User: The target is a TPM domain-containing protein from Spirochaetia: MSWRRFFRHFFYRFRTIHSSFSKESLERITQAITESEKEHDAELVFALESAISPLVALRGYSARERSIDVFSQLRVWDTEKNSGVLLYLLLADHDIEILVDRGINALTKPGDWEAICRAMEGNFREGKFEEGVKLGIFEITKILKKYFPKTTGDKNEIPNRPVIL

The starting design is an 82-residue minibinder: MREEIARIARERGVEALGPDPDEVARRLEDNPSGVHVYVAQSDVSDEYFVAVVRGDGSDVLVAVANSPEDAVEKARELIARI

Computed backbone of the complex, before any changes:
Amino acid sequence: MSWRRFFRHFFYRFRTIHSSFSKESLERITQAITESEKEHDAELVFALESAISPLVALRGYSARERSIDVFSQLRVWDTEKNSGVLLYLLLADHDIEILVDRGINALTKPGDWEAICRAMEGNFREGKFEEGVKLGIFEITKILKKYFPKTTGDKNEIPNRPVIL
Amino acid sequence: MREEIARIARERGVEALGPDPDEVARRLEDNPSGVHVYVAQSDVSDEYFVAVVRGDGSDVLVAVANSPEDAVEKARELIARI
């Protein structure tokens, strides 16, 4: 139980995500996802949330647990090859989670994604939110390109625009 | 506003907490059975956050107020409910 987390999530509920991501930054991130998907047949979704319920935050509900709910809510599992990737950012905690579907998980190690998260968080600590997200997209793309290279004629199965929760 | 909320709290055996979130968190952790009232103004709007809580988290009541006067009334209401 953390009262500090309770108050942080409560105050972040009054903040706009645009204090960290301008509309122009979100458009550049959308473009980065679009370019990424030209190189692989996986689906990459970026989801952004300012805060969760303060009461739930007080009781220890984690960004990781929230990312699992978000993965289901956004239907990231709904791909032909089980090749969806969720990049989830919880701003109040500066917490980034990468959650991958079964098709990707079978070919990779947890450490591959954790290293990317650490690099992104380094940027977030410096207030470089757009740069951190674009770094994450770039590093995720390198892994996805290796295991799910682009094939002719595939369609984008999930929209590329960041999901603001 | 803060003085009035403190007066209402004292009448009901509720501790009024200061505005510093770090000190508030420490006081709550040190007093798990105590009832506390907290009020602060939003740093991005003209709204006020009012919370009446038990330090162990068993009772947590929150309200948003639109003026100092509304914050006092919200605090009174929440203290009466706990």

Where do they meet?

Expert: The structures, and whether each mutation helps, harms or preserves binding, are computed rather than measured. The target presents an aromatic stretch, mostly helical: Trp3, Phe6, Phe7, Phe10, Phe11 and Phe14. The binder covers it with its second helix, three strands and their loops, while its Asp22 and Asp43 form salt bridges with target Arg4 and Arg15.

User: Would Glu29Arg in the binder be a gain or a loss for binding?

Expert: A large predicted loss. Glu29, on helix 2, only grazes target Trp3, yet the mutant cannot be placed reliably. Reversing the charge may be unfavorable near this arginine-rich site.

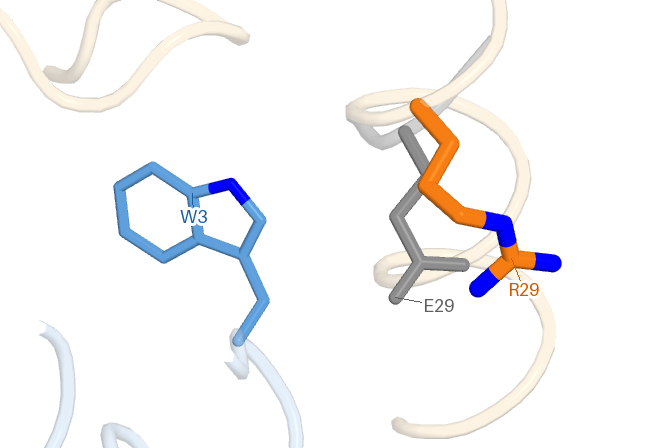
Glu29Arg overlaid on the earlier pose, with the old side chain gray, the new one orange and target Trp3 blue. In every panel, a dashed line is a polar contact in that particular model; the description keeps to bonds found in a majority of the models.

User: How does Gly55Met affect the bound state?

Expert: It is predicted to be greatly destabilised. Gly55, in a loop, makes a backbone hydrogen bond to target Trp3, and with methionine no convincing complex emerges. The loop may need glycine's small size or flexibility.

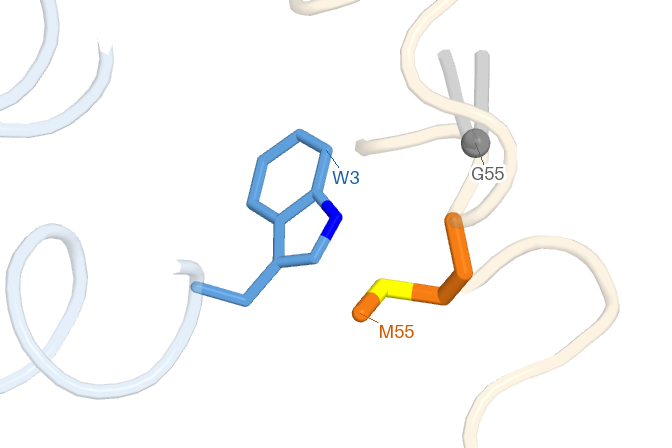
Gly55Met beside target Trp3.

User: Would the Phe49Leu mutant bind better or worse than the start?

Expert: Better, by prediction, so it becomes the current lead. On strand 2, Phe49 rests against target Phe10. Leucine reaches both Phe10 and Phe11, and binder Glu47 gains contact with target Phe14. A smaller hydrophobic side chain may fit more easily among these rings.

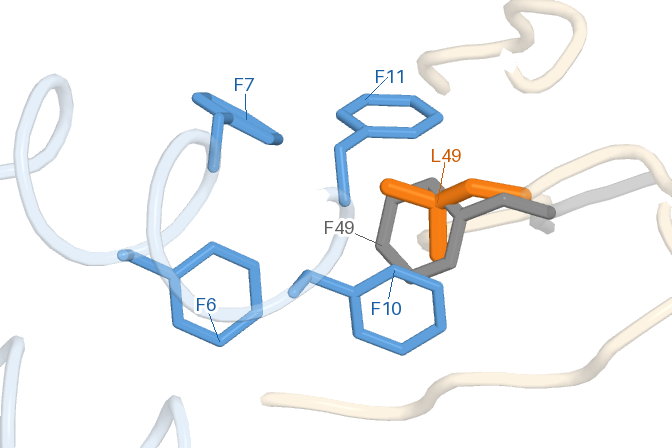
Phe49Leu with target Phe6, Phe7, Phe10 and Phe11.

User: Does Gly55Trp make this a weaker binder?

Expert: Yes, much weaker in the prediction. No dependable pose remains to support the hydrogen bond to target Trp3. As with methionine, bulk seems unwelcome here.

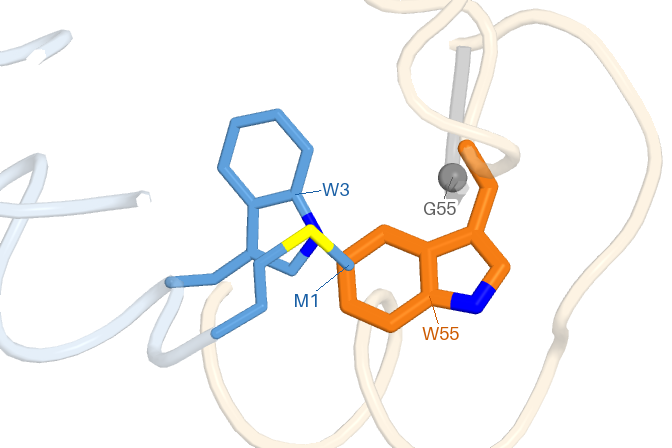
Gly55Trp overlaid on the earlier pose, with target Met1 and Trp3.

User: Is Val24Ala a gain or a loss?

Expert: A computed gain, and it joins the current lead. This helix 2 position touches target Phe7 before and after, while binder Ala25, Ala51 and Val62 pick up target Phe7, Phe10 and Phe6, respectively. Trimming the side chain probably lets the surfaces settle closer.

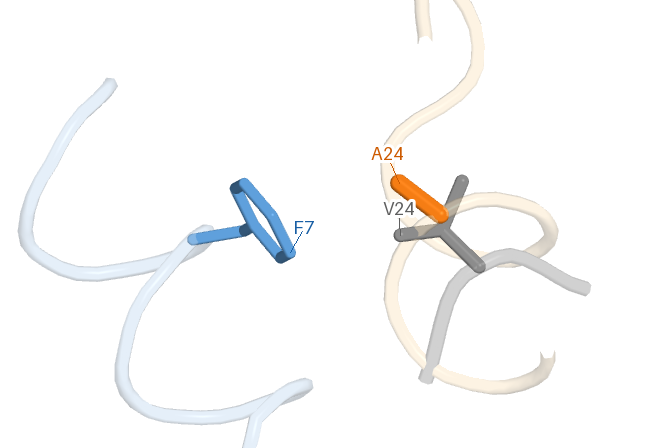
Val24Ala beside target Phe7.

User: What do Tyr38Met and Val44Asp together do to the bound state?

Expert: They destabilise it in the model. Position 38, on strand 1, keeps target Phe7 but trades Phe11 for Phe10. Loop residue Val44 lies against target Phe14 and Arg15, whereas aspartate only brushes Thr16. Despite new contacts elsewhere, binder Asp43 loses its salt bridge and Leu49 loses target Phe11. Neither mutation can be blamed alone.

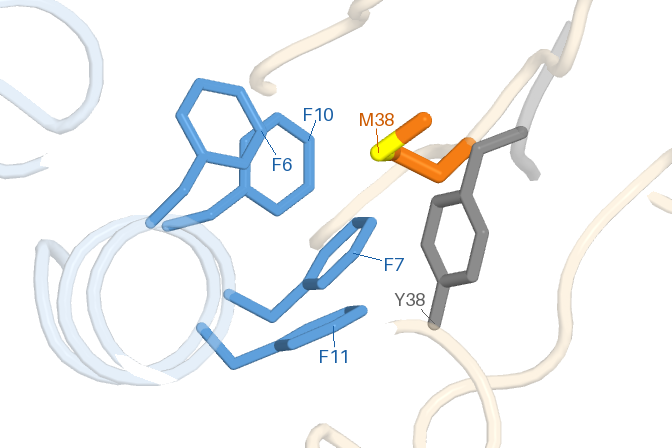
Tyr38Met with target Phe6, Phe7, Phe10 and Phe11.

User: Would Ala25Leu with Glu47Asp bind better or worse than the current lead?

Expert: Far worse, as modelled. Ala25, on helix 2, nestles against target Trp3, Arg4 and Phe7, and loop residue Glu47 meets target Phe14. The mutant has no reliable placement. Crowding by leucine is plausible, but this pair cannot separate the causes.

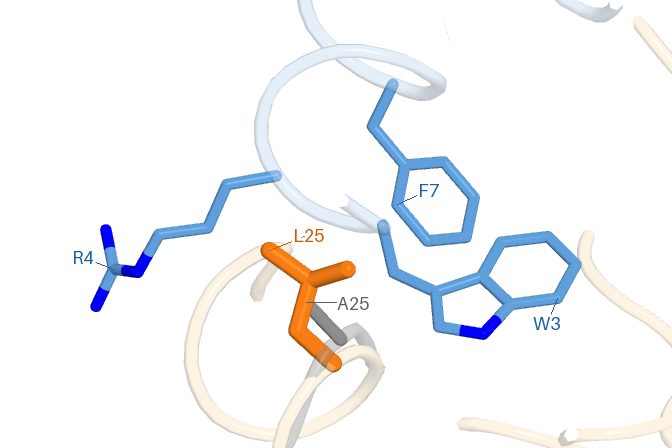
Ala25Leu overlaid on the earlier pose, with target Trp3, Arg4 and Phe7.

User: Does Ala25Asp weaken binding?

Expert: Yes, predicted binding falls sharply, with no credible complex. Aspartate might seem a partner for target Arg4, but burying its charge against Trp3 and Phe7 probably costs too much.

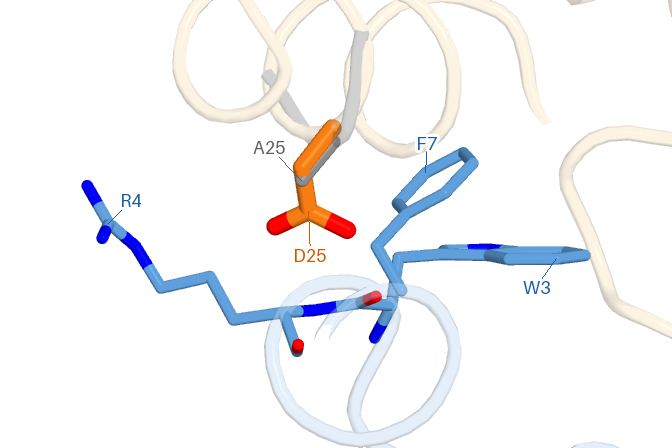
Ala25Asp overlaid on the earlier pose, with target Trp3, Arg4 and Phe7.

User: Would Ala25Leu plus Gln41Phe be a gain or a loss?

Expert: A large computed loss, again without a trustworthy pose. Gln41, on strand 1, only skims target Phe11 in the current lead. Suspicion falls on the recurring Ala25Leu, though it is not isolated.

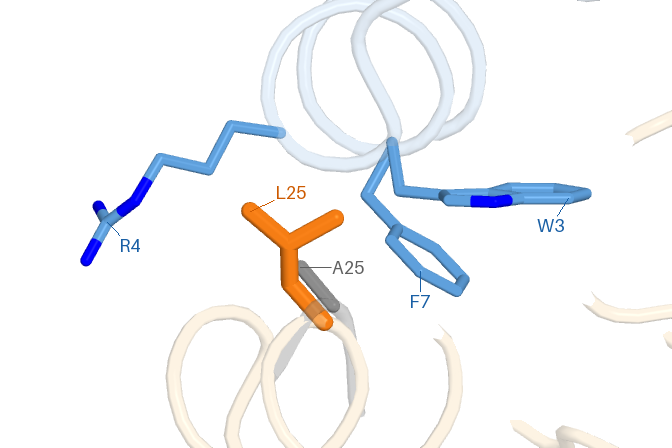
Ala25Leu in this mutant, overlaid on the earlier pose with target Trp3, Arg4 and Phe7.

User: How would you characterise the impact of Glu47Asp alone?

Expert: The modelled bound state is about as stable, and the current lead keeps Glu47. The shorter aspartate gives up target Phe14, so that contact looks dispensable. This points toward leucine as the problem in the Ala25Leu and Glu47Asp pair.

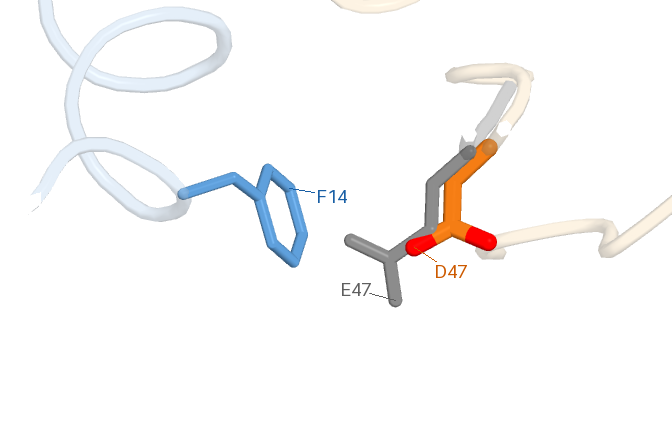
Glu47Asp with target Phe14.

User: Would Ala25Arg with Val44Ala bind better or worse?

Expert: Far worse, by prediction. Arg25 retains alanine's contacts but puts a positive charge beside target Arg4. Ala44 loses target Arg15 and hardly reaches Phe14. Both salt bridges disappear, as does the contact between binder Leu49 and target Phe11. Repulsion and lost packing may both contribute.

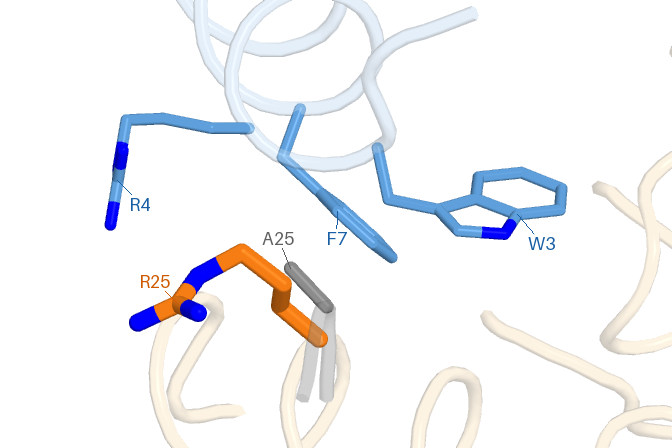
Ala25Arg with target Trp3, Arg4 and Phe7.

User: Does Pro21Ser make the binder weaker?

Expert: No, expected binding is about the same, and proline stays. On helix 2, Pro21 touches target Phe7 and Phe11. Serine keeps only Phe7, apparently at little cost.

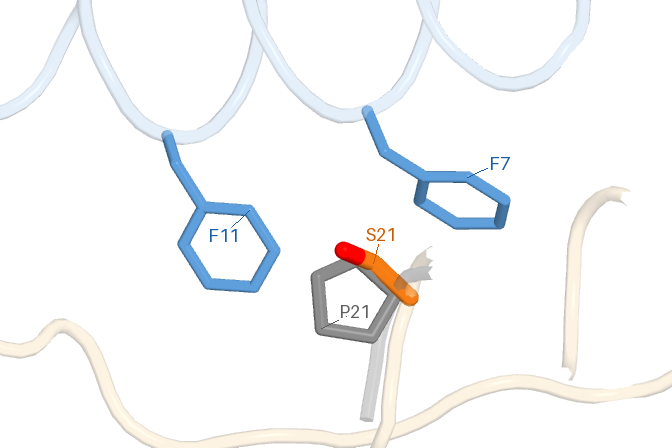
Pro21Ser with target Phe7 and Phe11.

User: Are Leu28Val and Tyr38Ala together a gain or a loss?

Expert: A predicted gain, and both enter the current lead. Val28, on helix 2, retains target Trp3 and Phe7, while position 38 moves from target Phe7 and Phe11 to Phe10. Binder Leu17, Pro21 and Glu29 gain target Phe7, Arg8 and Trp3, respectively. In exchange, Asp43 loses its salt bridge, Ala25 loses target Phe7, and Val44 loses target Phe14. Smaller side chains may let the target helix seat better, but the credit belongs to the pair.

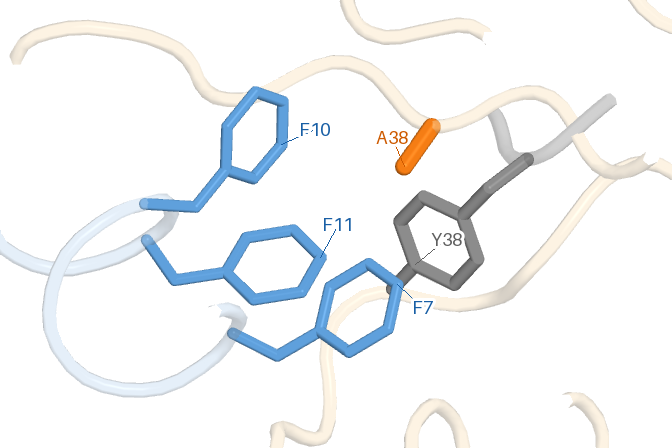
Tyr38Ala with target Phe7, Phe10 and Phe11.

User: How do Asp22Lys and Ala38Asp affect the bound state?

Expert: It is strongly destabilised in the model, with no reliable arrangement. Lysine replaces the helix 2 partner of target Arg4 with a like charge, and aspartate puts a charge where alanine meets target Phe10. Either could be responsible.

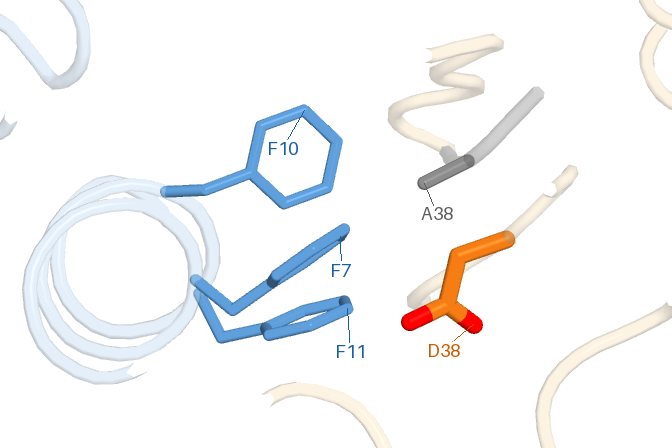
Ala38Asp with target Phe7, Phe10 and Phe11.

User: Would Ala40Met with Asp43Val bind better or worse than the current lead?

Expert: Worse, as computed. On strand 1, Met40 adds target Phe14 to alanine's contacts with Phe10 and Phe11. Loop residue Asp43 touches target Arg15 and hydrogen bonds to the Thr16 backbone, whereas valine merely grazes Phe14. Binder Ser42 also loses its hydrogen bond to target Phe14, and Leu49 its contact with that residue. The added packing may not repay these losses.

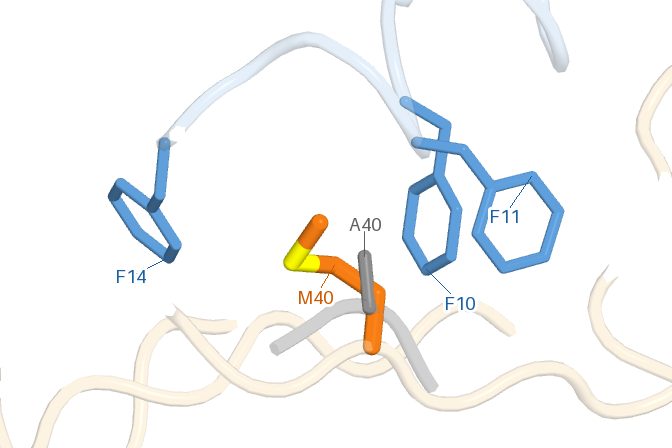
Ala40Met with target Phe10, Phe11 and Phe14.

User: Does Pro21Tyr weaken binding?

Expert: No, predicted binding is essentially unchanged, so proline remains. Tyrosine keeps target Phe7, Arg8 and Phe11 and adds Arg4 and Tyr12. The contacts do not explain why this wider reach brings no benefit.

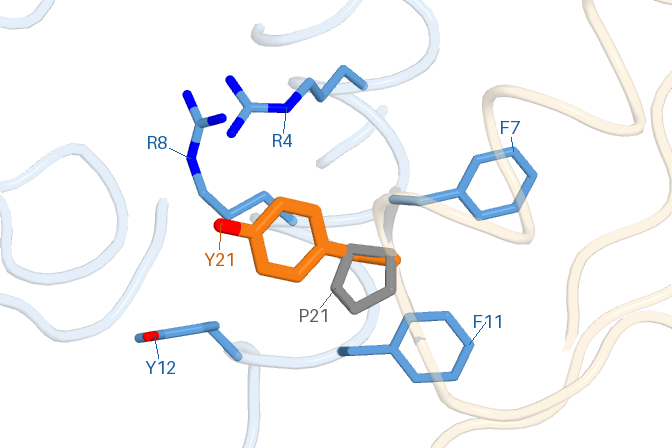
Pro21Tyr with target Arg4, Phe7, Arg8, Phe11 and Tyr12.

User: Would Val62Ile be a gain or a loss?

Expert: Neither, in the prediction, and valine stays. This strand 3 position keeps target Phe6 and swaps Leu55 for Pro54, while binder Val60 loses target Leu58. The extra carbon seems only to redistribute packing.

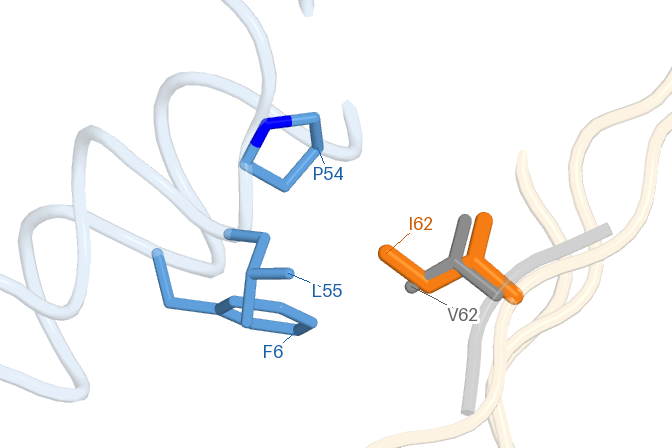
Val62Ile with target Phe6, Pro54 and Leu55.

User: Which design comes out best overall?

Expert: The one carrying Val24Ala, Leu28Val, Tyr38Ala and Phe49Leu. It has a confidently modelled interface and is predicted to bind far better than the start.

Its sequence is: MREEIARIARERGVEALGPDPDEAARRVEDNPSGVHVAVAQSDVSDEYLVAVVRGDGSDVLVAVANSPEDAVEKARELIARI

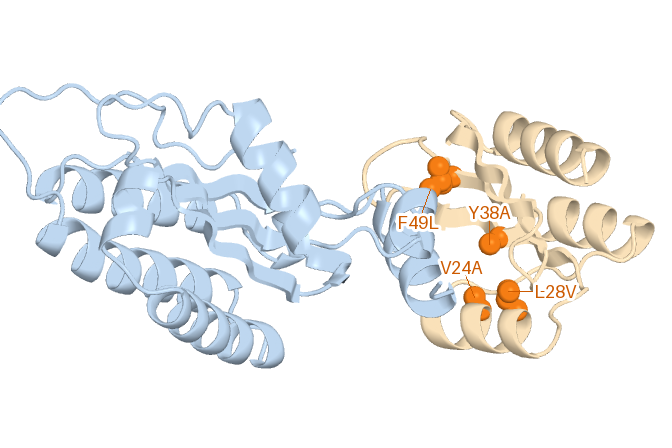
The final complex, with the target pale blue, the binder pale orange and side chains that differ from the start as orange spheres.

User: What does this target want from a binder?

Expert: The predictions favor compact hydrophobic side chains that leave room for the target's aromatic rings. On the binder's helix, Ala24, Ala25 and Val28 receive target Trp3 and Phe7. On its sheet, Ala38, Ala40, Leu49 and Ala51 surround target Phe10, while Val53, Val60 and Val62 cover target Phe6.

Around that core, they favor keeping Gly55 for its backbone bond to target Trp3, Asp22 opposite target Arg4, and Ser42 and Asp43 for hydrogen bonds to the target backbone, although the evidence for both aspartates comes from paired mutations. Binder positions 21, 47 and 62 tolerate the substitutions tried.

They argue against bulk at position 55, charge or probably bulk at 25, and arginine at 29. Fit appears to matter more than reach, since a larger side chain can touch more of the target without improving predicted binding.